The nanobody covered a surface of PRTRC system protein E, from Burkholderiales, made up of several short strands, a helix beside them and part of a long, alanine-rich C-terminal helix. No binder described here was made or tested: structures and binding effects alike were computed.

Target sequence: MSKITVPMVEVTVRRDANTITPVAVPPYELTMLRQMFGKENVNGDKVVGHIEVDPAGEHERLSAKYGAQKVVKVYGDDGGERLQEMVEKAAVKAKEPTKAEKAAAEKAAKEAEEAARKAAEAAAQ

Starting nanobody: QVQLQESGGGLVQAGGSLRLSCAASGRIKRINSMGWYRQAPGKERELVATITEEGERIYADSVRGRFTIARDNAKNTVYLQMNSLNPEDTAVYYCNAILTLEGSTVYYIYWGQGTQVTVSS

Here is the predicted structure of the unmutated complex.
Amino acid sequence: MSKITVPMVEVTVRRDANTITPVAVPPYELTMLRQMFGKENVNGDKVVGHIEVDPAGEHERLSAKYGAQKVVKVYGDDGGERLQEMVEKAAVKAKEPTKAEKAAAEKAAKEAEEAARKAAEAAAQ
Amino acid sequence: QVQLQESGGGLVQAGGSLRLSCAASGRIKRINSMGWYRQAPGKERELVATITEEGERIYADSVRGRFTIARDNAKNTVYLQMNSLNPEDTAVYYCNAILTLEGSTVYYIYWGQGTQVTVSS
Repeated sequence: MSKITVPMVEVTVRRDANTITPVAVPPYELTMLRQMFGKENVNGDKVVGHIEVDPAGEHERLSAKYGAQKVVKVYGDDGGERLQEMVEKAAVKAKEPTKAEKAAAEKAAKEAEEAARKAAEAAAQ
Repeated sequence: QVQLQESGGGLVQAGGSLRLSCAASGRIKRINSMGWYRQAPGKERELVATITEEGERIYADSVRGRFTIARDNAKNTVYLQMNSLNPEDTAVYYCNAILTLEGSTVYYIYWGQGTQVTVSS
């Protein structure tokens, strides 16, 4: 499929001597932050979540966020090819579930939906 | 703004089960993923489980086969069914949600307040 799962990584960015702010981005976007602020001012590697992205679409997203000139400077003037490769390398692959694990997940999802429905009906009474 | 409310934590004996819930409320256009993280005293926060918009589930190895994450998209709610609990599962459990606004280039991350899970031996 075209979408892949990538982690979201939280770092702290030292913007000046007295200003340190947290920022959460996919790993390939850290390259942009390091270019903007300097490697010594972008610290941390804490995973705070996961999202699905279209690897081919990240060039457009970053261009809208940072400007096309900066994206070209950081990732190359190649129509997004290098960035797309970096996005694909950031992919987190789920382990293939066993038949039992898949059935348990489906059962748990159905039970959660039914419990939520019953709770909503009780609250409405 | 967006708020996340966890519930379902508590005290349970080893071998027991708990189900955590986390409901997202507020002005929400799209949730890209929801997940659970935990932090035990003196340890770093770690991934427990996450579920993406397309339904892909990612589990920490230490909980795989014992914990199950499920999502009710209609209610912006995620659940964590925790079975075969052991004392090493004792921690504060945090839910989070990652979302984008339409036309936005920024990912927003919201965290719940945390709910304590204590597993006695």

Numbering ran sequentially along each chain, without an antibody scheme. Each candidate carried replacements in the binder and was compared with the incumbent, the best design up to that point.

## Candidate 1

Glu54Ile and Arg57Asp, both in CDR2, decreased predicted affinity relative to the starting design. Ile54 still lay against target Glu52 and removed a like-charge pairing, but the backbone hydrogen bond there disappeared. Asp57 gave up the arginine's contact with target Ala105. The whole binder also shifted, so neither replacement could be blamed alone.

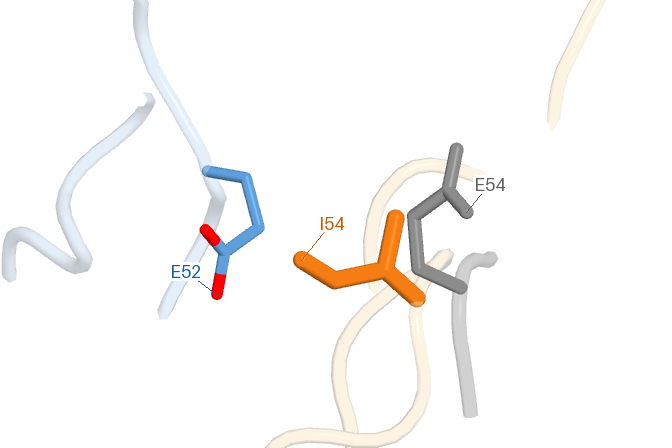
Glu54Ile is shown beside target Glu52, with the old side chain gray, the new one orange and target residues blue. In every panel, a dashed line is a polar contact in that particular model; the text counts only contacts that most of the models share.

## Candidate 2

With Thr50Ile in CDR2 and Asn96Gly in CDR3, modelled binding moved sharply downward. Thr50 had rested on target His50, and Asn96 had hydrogen-bonded to the backbone of target Val48. No reliable docking emerged, perhaps because neither new side chain could offer a polar group to that strand.

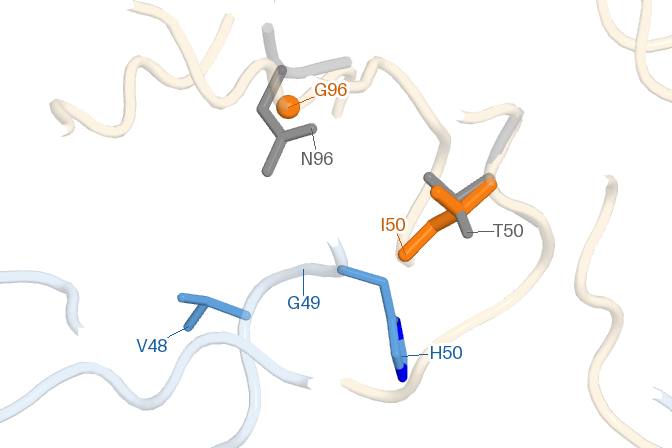
Thr50Ile and Asn96Gly are shown with target Val48, Gly49 and His50.

## Candidate 3

The predicted outcome of Thr52Tyr in CDR2 and Tyr107Val in CDR3 was a large loss. Thr52 had hydrogen-bonded to target Glu52, while Tyr107 had lain across target Met8, Ile51 and Arg61. The placement became uncertain, leaving crowding at 52 and lost coverage at 107 as possible causes.

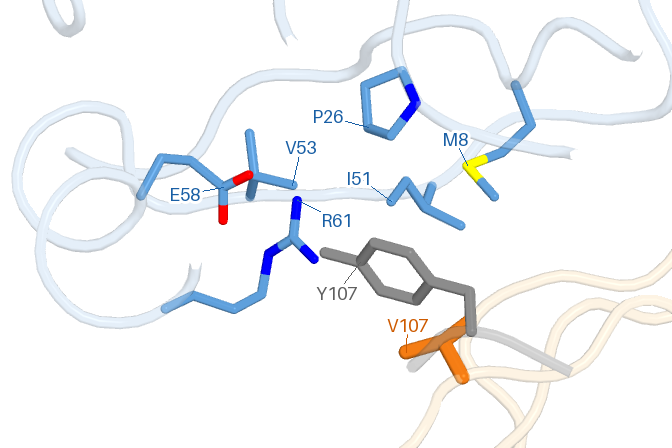
Tyr107Val is overlaid on the earlier pose near target Met8, Ile51 and Arg61.

## Candidate 4

Predicted affinity fell after Asn32Leu in CDR1 and Tyr107Ser. Leu32 met target Ile51 just as the asparagine had, but Ser107 only grazed target Met8 and Ala24, and CDR2 lost hydrogen bonds. Removing the ring from a largely hydrophobic patch seemed the likelier cause, consistent with the valine tried there.

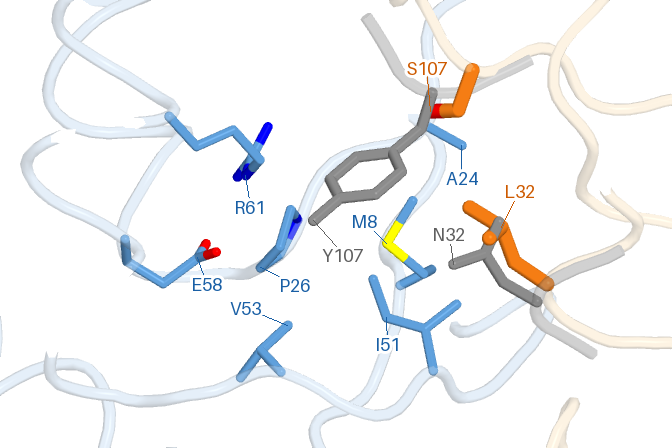
Tyr107Ser and Asn32Leu are shown near target Met8, Ala24, Ile51 and Arg61.

## Candidate 5

Ser33Val in CDR1 and Ile98Leu in CDR3 sent modelled binding far downward. Ser33 had hydrogen-bonded to the backbone of target His50, and Ile98 had sat among target Met8, Gly49 and Ile51. Valine lacked the hydroxyl for that bond, but without a dependable model of the complex the cause remained open.

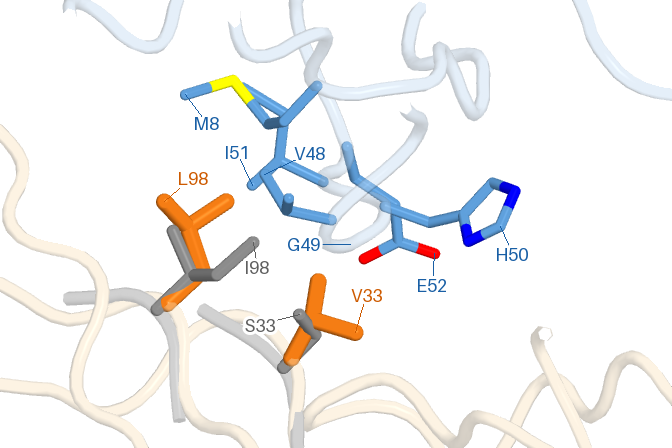
Ile98Leu and Ser33Val are overlaid on the earlier pose near target Met8 and Val48 through Glu52.

## Candidate 6

For Thr52Gln and Ile58Leu in CDR2, the computed result was a loss. Gln52 touched target His50 and Glu52 but lacked the threonine's hydrogen bond. Leu58 kept target His50 and reached Val92 and Ala94, while framework Ala70 left target Ala109. The wider packing apparently did not make up for what was lost.

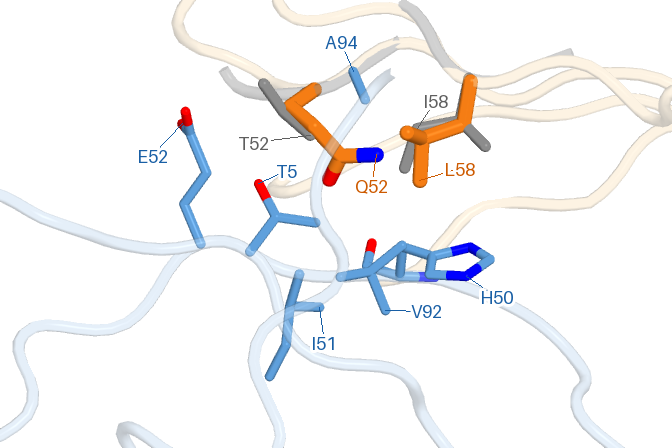
Thr52Gln and Ile58Leu are shown with target His50, Glu52, Val92 and Ala94.

## Candidate 7

Ile58Asn and, in CDR3, Thr105Tyr increased predicted affinity. Asn58 stayed against target His50. Tyr105 preserved the backbone hydrogen bond and packing with target Arg61 and extended to Ala64, while neighboring binder Val106 gained target Lys65. Broader coverage of this helix was a plausible explanation, though the replacements were not separated. Both entered the incumbent.

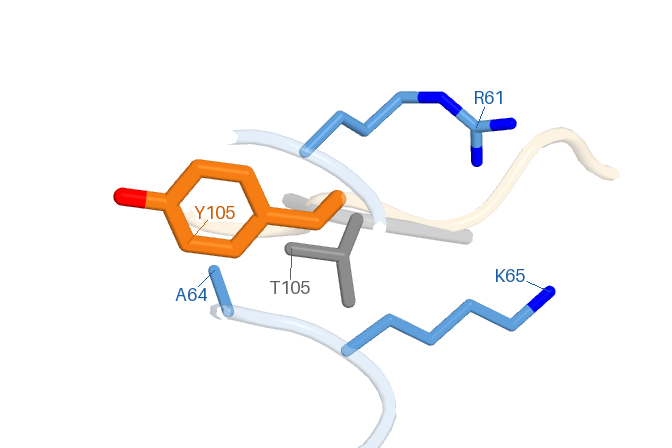
Thr105Tyr is shown against target Arg61, Ala64 and Lys65.

## Candidate 8

Modelled binding dropped steeply with Thr50Leu and Ile98Val. In the incumbent, Thr50 now hydrogen-bonded to target His50; leucine could only lean on it. The shorter Val98 kept target Ile51 but lost Met8 and Gly49. Framework Tyr37 also abandoned target Val48 and bonded to His50, suggesting a disturbed fit along the strand.

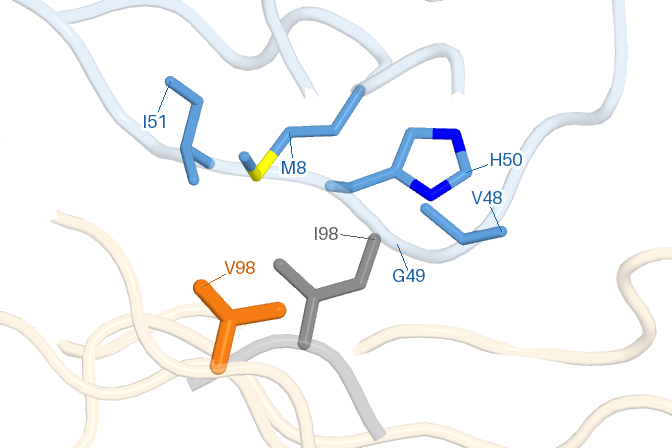
Ile98Val is shown among target Met8, Gly49 and Ile51.

## Candidate 9

Glu54Gln with Tyr105Arg produced a large predicted loss. Glu54 had made a backbone hydrogen bond to target Glu52, and Tyr105 had covered target Arg61 and Ala64. No trustworthy arrangement was found. Arginine so near target Arg61 and Lys65 might have been repelled, but that was conjecture.

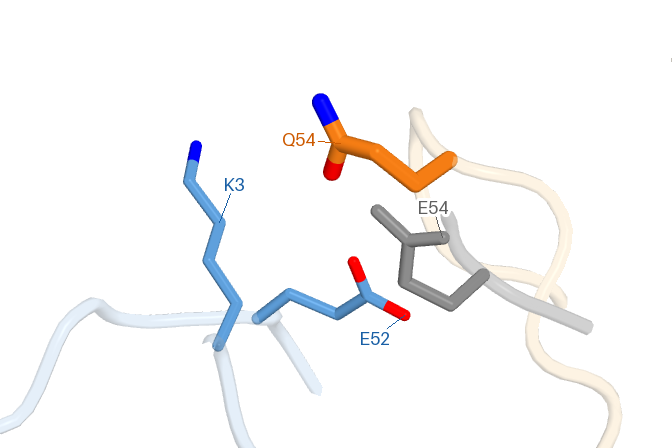
Glu54Gln is shown near target Lys3 and Glu52.

## Candidate 10

Predicted affinity rose following Thr100Arg and Val106Glu in CDR3. Thr100 had had no stable partner, whereas Arg100 lay against target Arg61 despite their shared charge. Glu106 kept the valine's contact with target Lys65, adding a complementary charge but no modelled salt bridge. Either might have helped, even as binder Ile98 lost target Ile51. Both were carried forward.

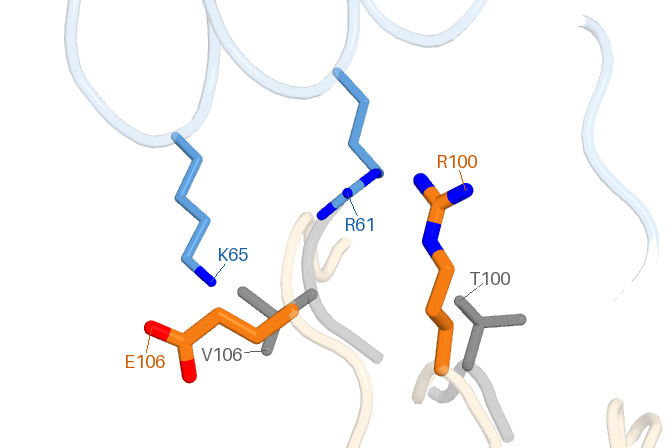
Val106Glu and Thr100Arg are shown with target Arg61 and Lys65.

## Candidate 11

Thr50Leu paired with Glu54Gln moved computed binding far downward. Gln54 kept the backbone hydrogen bond to target Glu52 and also touched Lys3. Leu50 again forfeited the hydrogen bond to target His50, and binder Tyr37 lost its backbone partners at target Val48 and Gly49. Tyr37 had shifted similarly in candidate 8, pointing to their shared leucine.

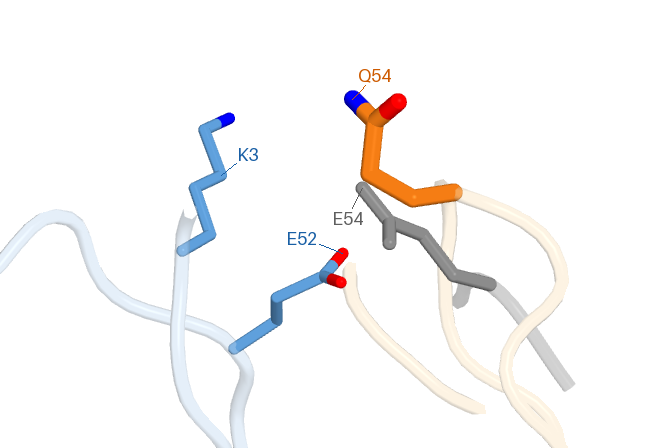
Glu54Gln is shown alongside target Lys3 and Glu52.

## Candidate 12

The predicted effect of Leu101Phe and Ile109Leu in CDR3 was an improvement. Position 101 had no lasting target contact before or after. Leu109 retained target Ala24 and Val48 and added Glu10, so its different branching may have suited this surface better, although an indirect effect of Phe101 remained possible. This candidate became the incumbent.

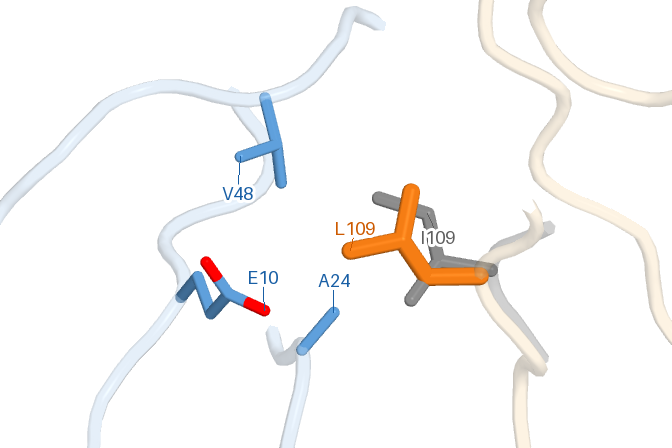
Ile109Leu is shown against target Glu10, Ala24 and Val48.

## Candidate 13

Predicted affinity was roughly maintained after Glu53Ser and Arg57Thr in CDR2, and the incumbent stayed. Ser53 removed a like charge near target Glu52, and Thr57 let go of target Ala105. Binder Glu54 and Glu56 also lost hydrogen bonds to target Glu52 and Thr5, respectively. Either reduced repulsion offset these losses or the contacts mattered little.

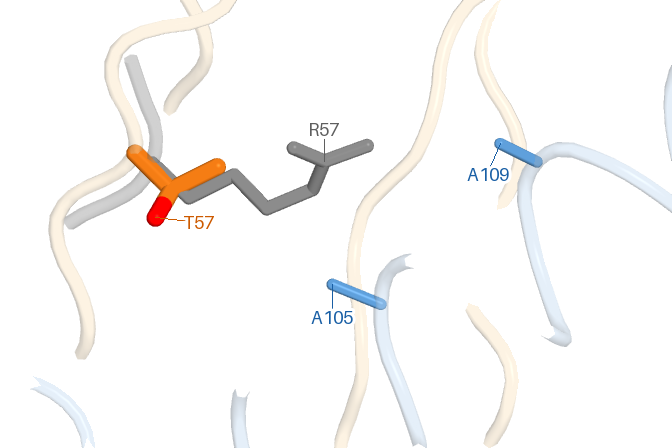
Arg57Thr is shown near target Ala105 and Ala109.

## Candidate 14

With Glu56Thr in CDR2 and Ile98Leu, modelled binding moved neither clearly up nor down, and neither was kept. Thr56 traded a hydrogen bond to target Thr5 for one to Glu52, also removing a like charge. Leu98 retained target Met8 and exchanged Val48 for Gly49. Its acceptance here cast suspicion on Ser33Val in candidate 5, although the background differed.

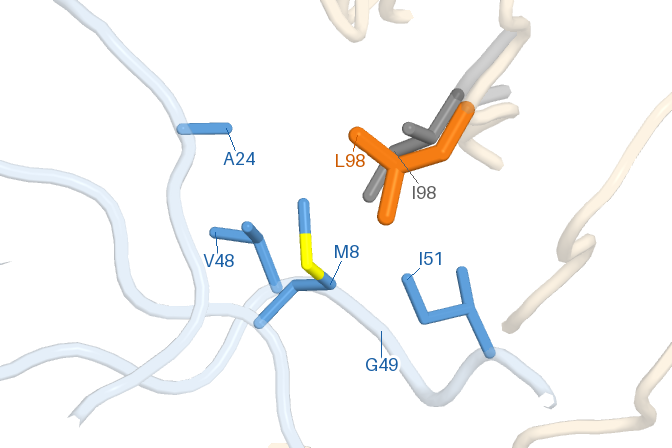
Ile98Leu is shown among target Met8, Val48 and Gly49.

## Candidate 15

Arg100Tyr and Tyr105Ile brought essentially no predicted change, leaving the incumbent in place. Tyr100 lay on target Arg61 without the like charge. Ile105 held target Ala64 and Lys65 but lost Arg61, including the backbone hydrogen bond. The effects may have cancelled, or this helix may accept several bulky side chains.

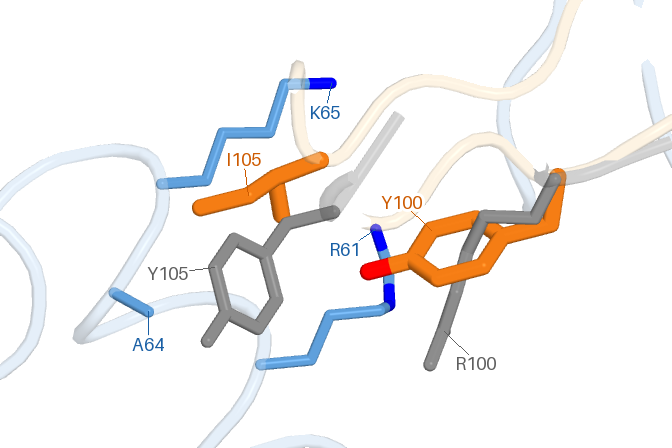
Tyr105Ile and Arg100Tyr are shown with target Arg61, Ala64 and Lys65.

## The resulting design

Candidate 12 was the best overall, carrying Ile58Asn, Thr100Arg, Leu101Phe, Thr105Tyr, Val106Glu and Ile109Leu. Its interface was modelled with confidence, and its predicted binding was far better than that of the starting design.

Final nanobody: QVQLQESGGGLVQAGGSLRLSCAASGRIKRINSMGWYRQAPGKERELVATITEEGERNYADSVRGRFTIARDNAKNTVYLQMNSLNPEDTAVYYCNAILRFEGSYEYYLYWGQGTQVTVSS

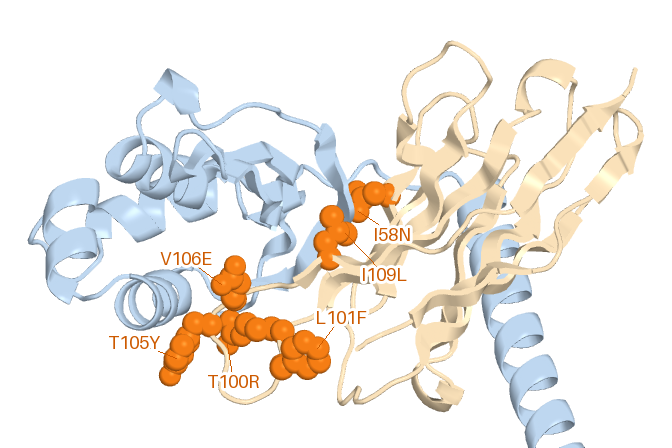
The final complex is shown with the target pale blue, the binder pale orange and the replaced side chains as orange spheres.

## What the target wanted

The predictions favored polar side chains along the target strand from Val48 to Glu52: binder Ser33, Tyr37 and Asn96 bonded to its backbone, and Thr50 and Thr52 to its side chains. Beside these, they favored aliphatic residues at binder 98 and 109 and the ring of Tyr107, covering target Met8, Ala24, Val48 and Ile51. On the target helix bearing Arg61, Ala64 and Lys65, they favored bulky residues at binder 100 and 105, with glutamate at 106. Framework contacts with the long helix completed the interface but were never varied directly.

The models argued against hydrophobic residues at binder 50, larger ones at 52 and small ones at 107, and more tentatively against Val33, Gly96, Val98 and Arg105. Removing acidic side chains near target Glu52 never brought a predicted gain. Because every replacement came paired with another, these preferences remained inferences.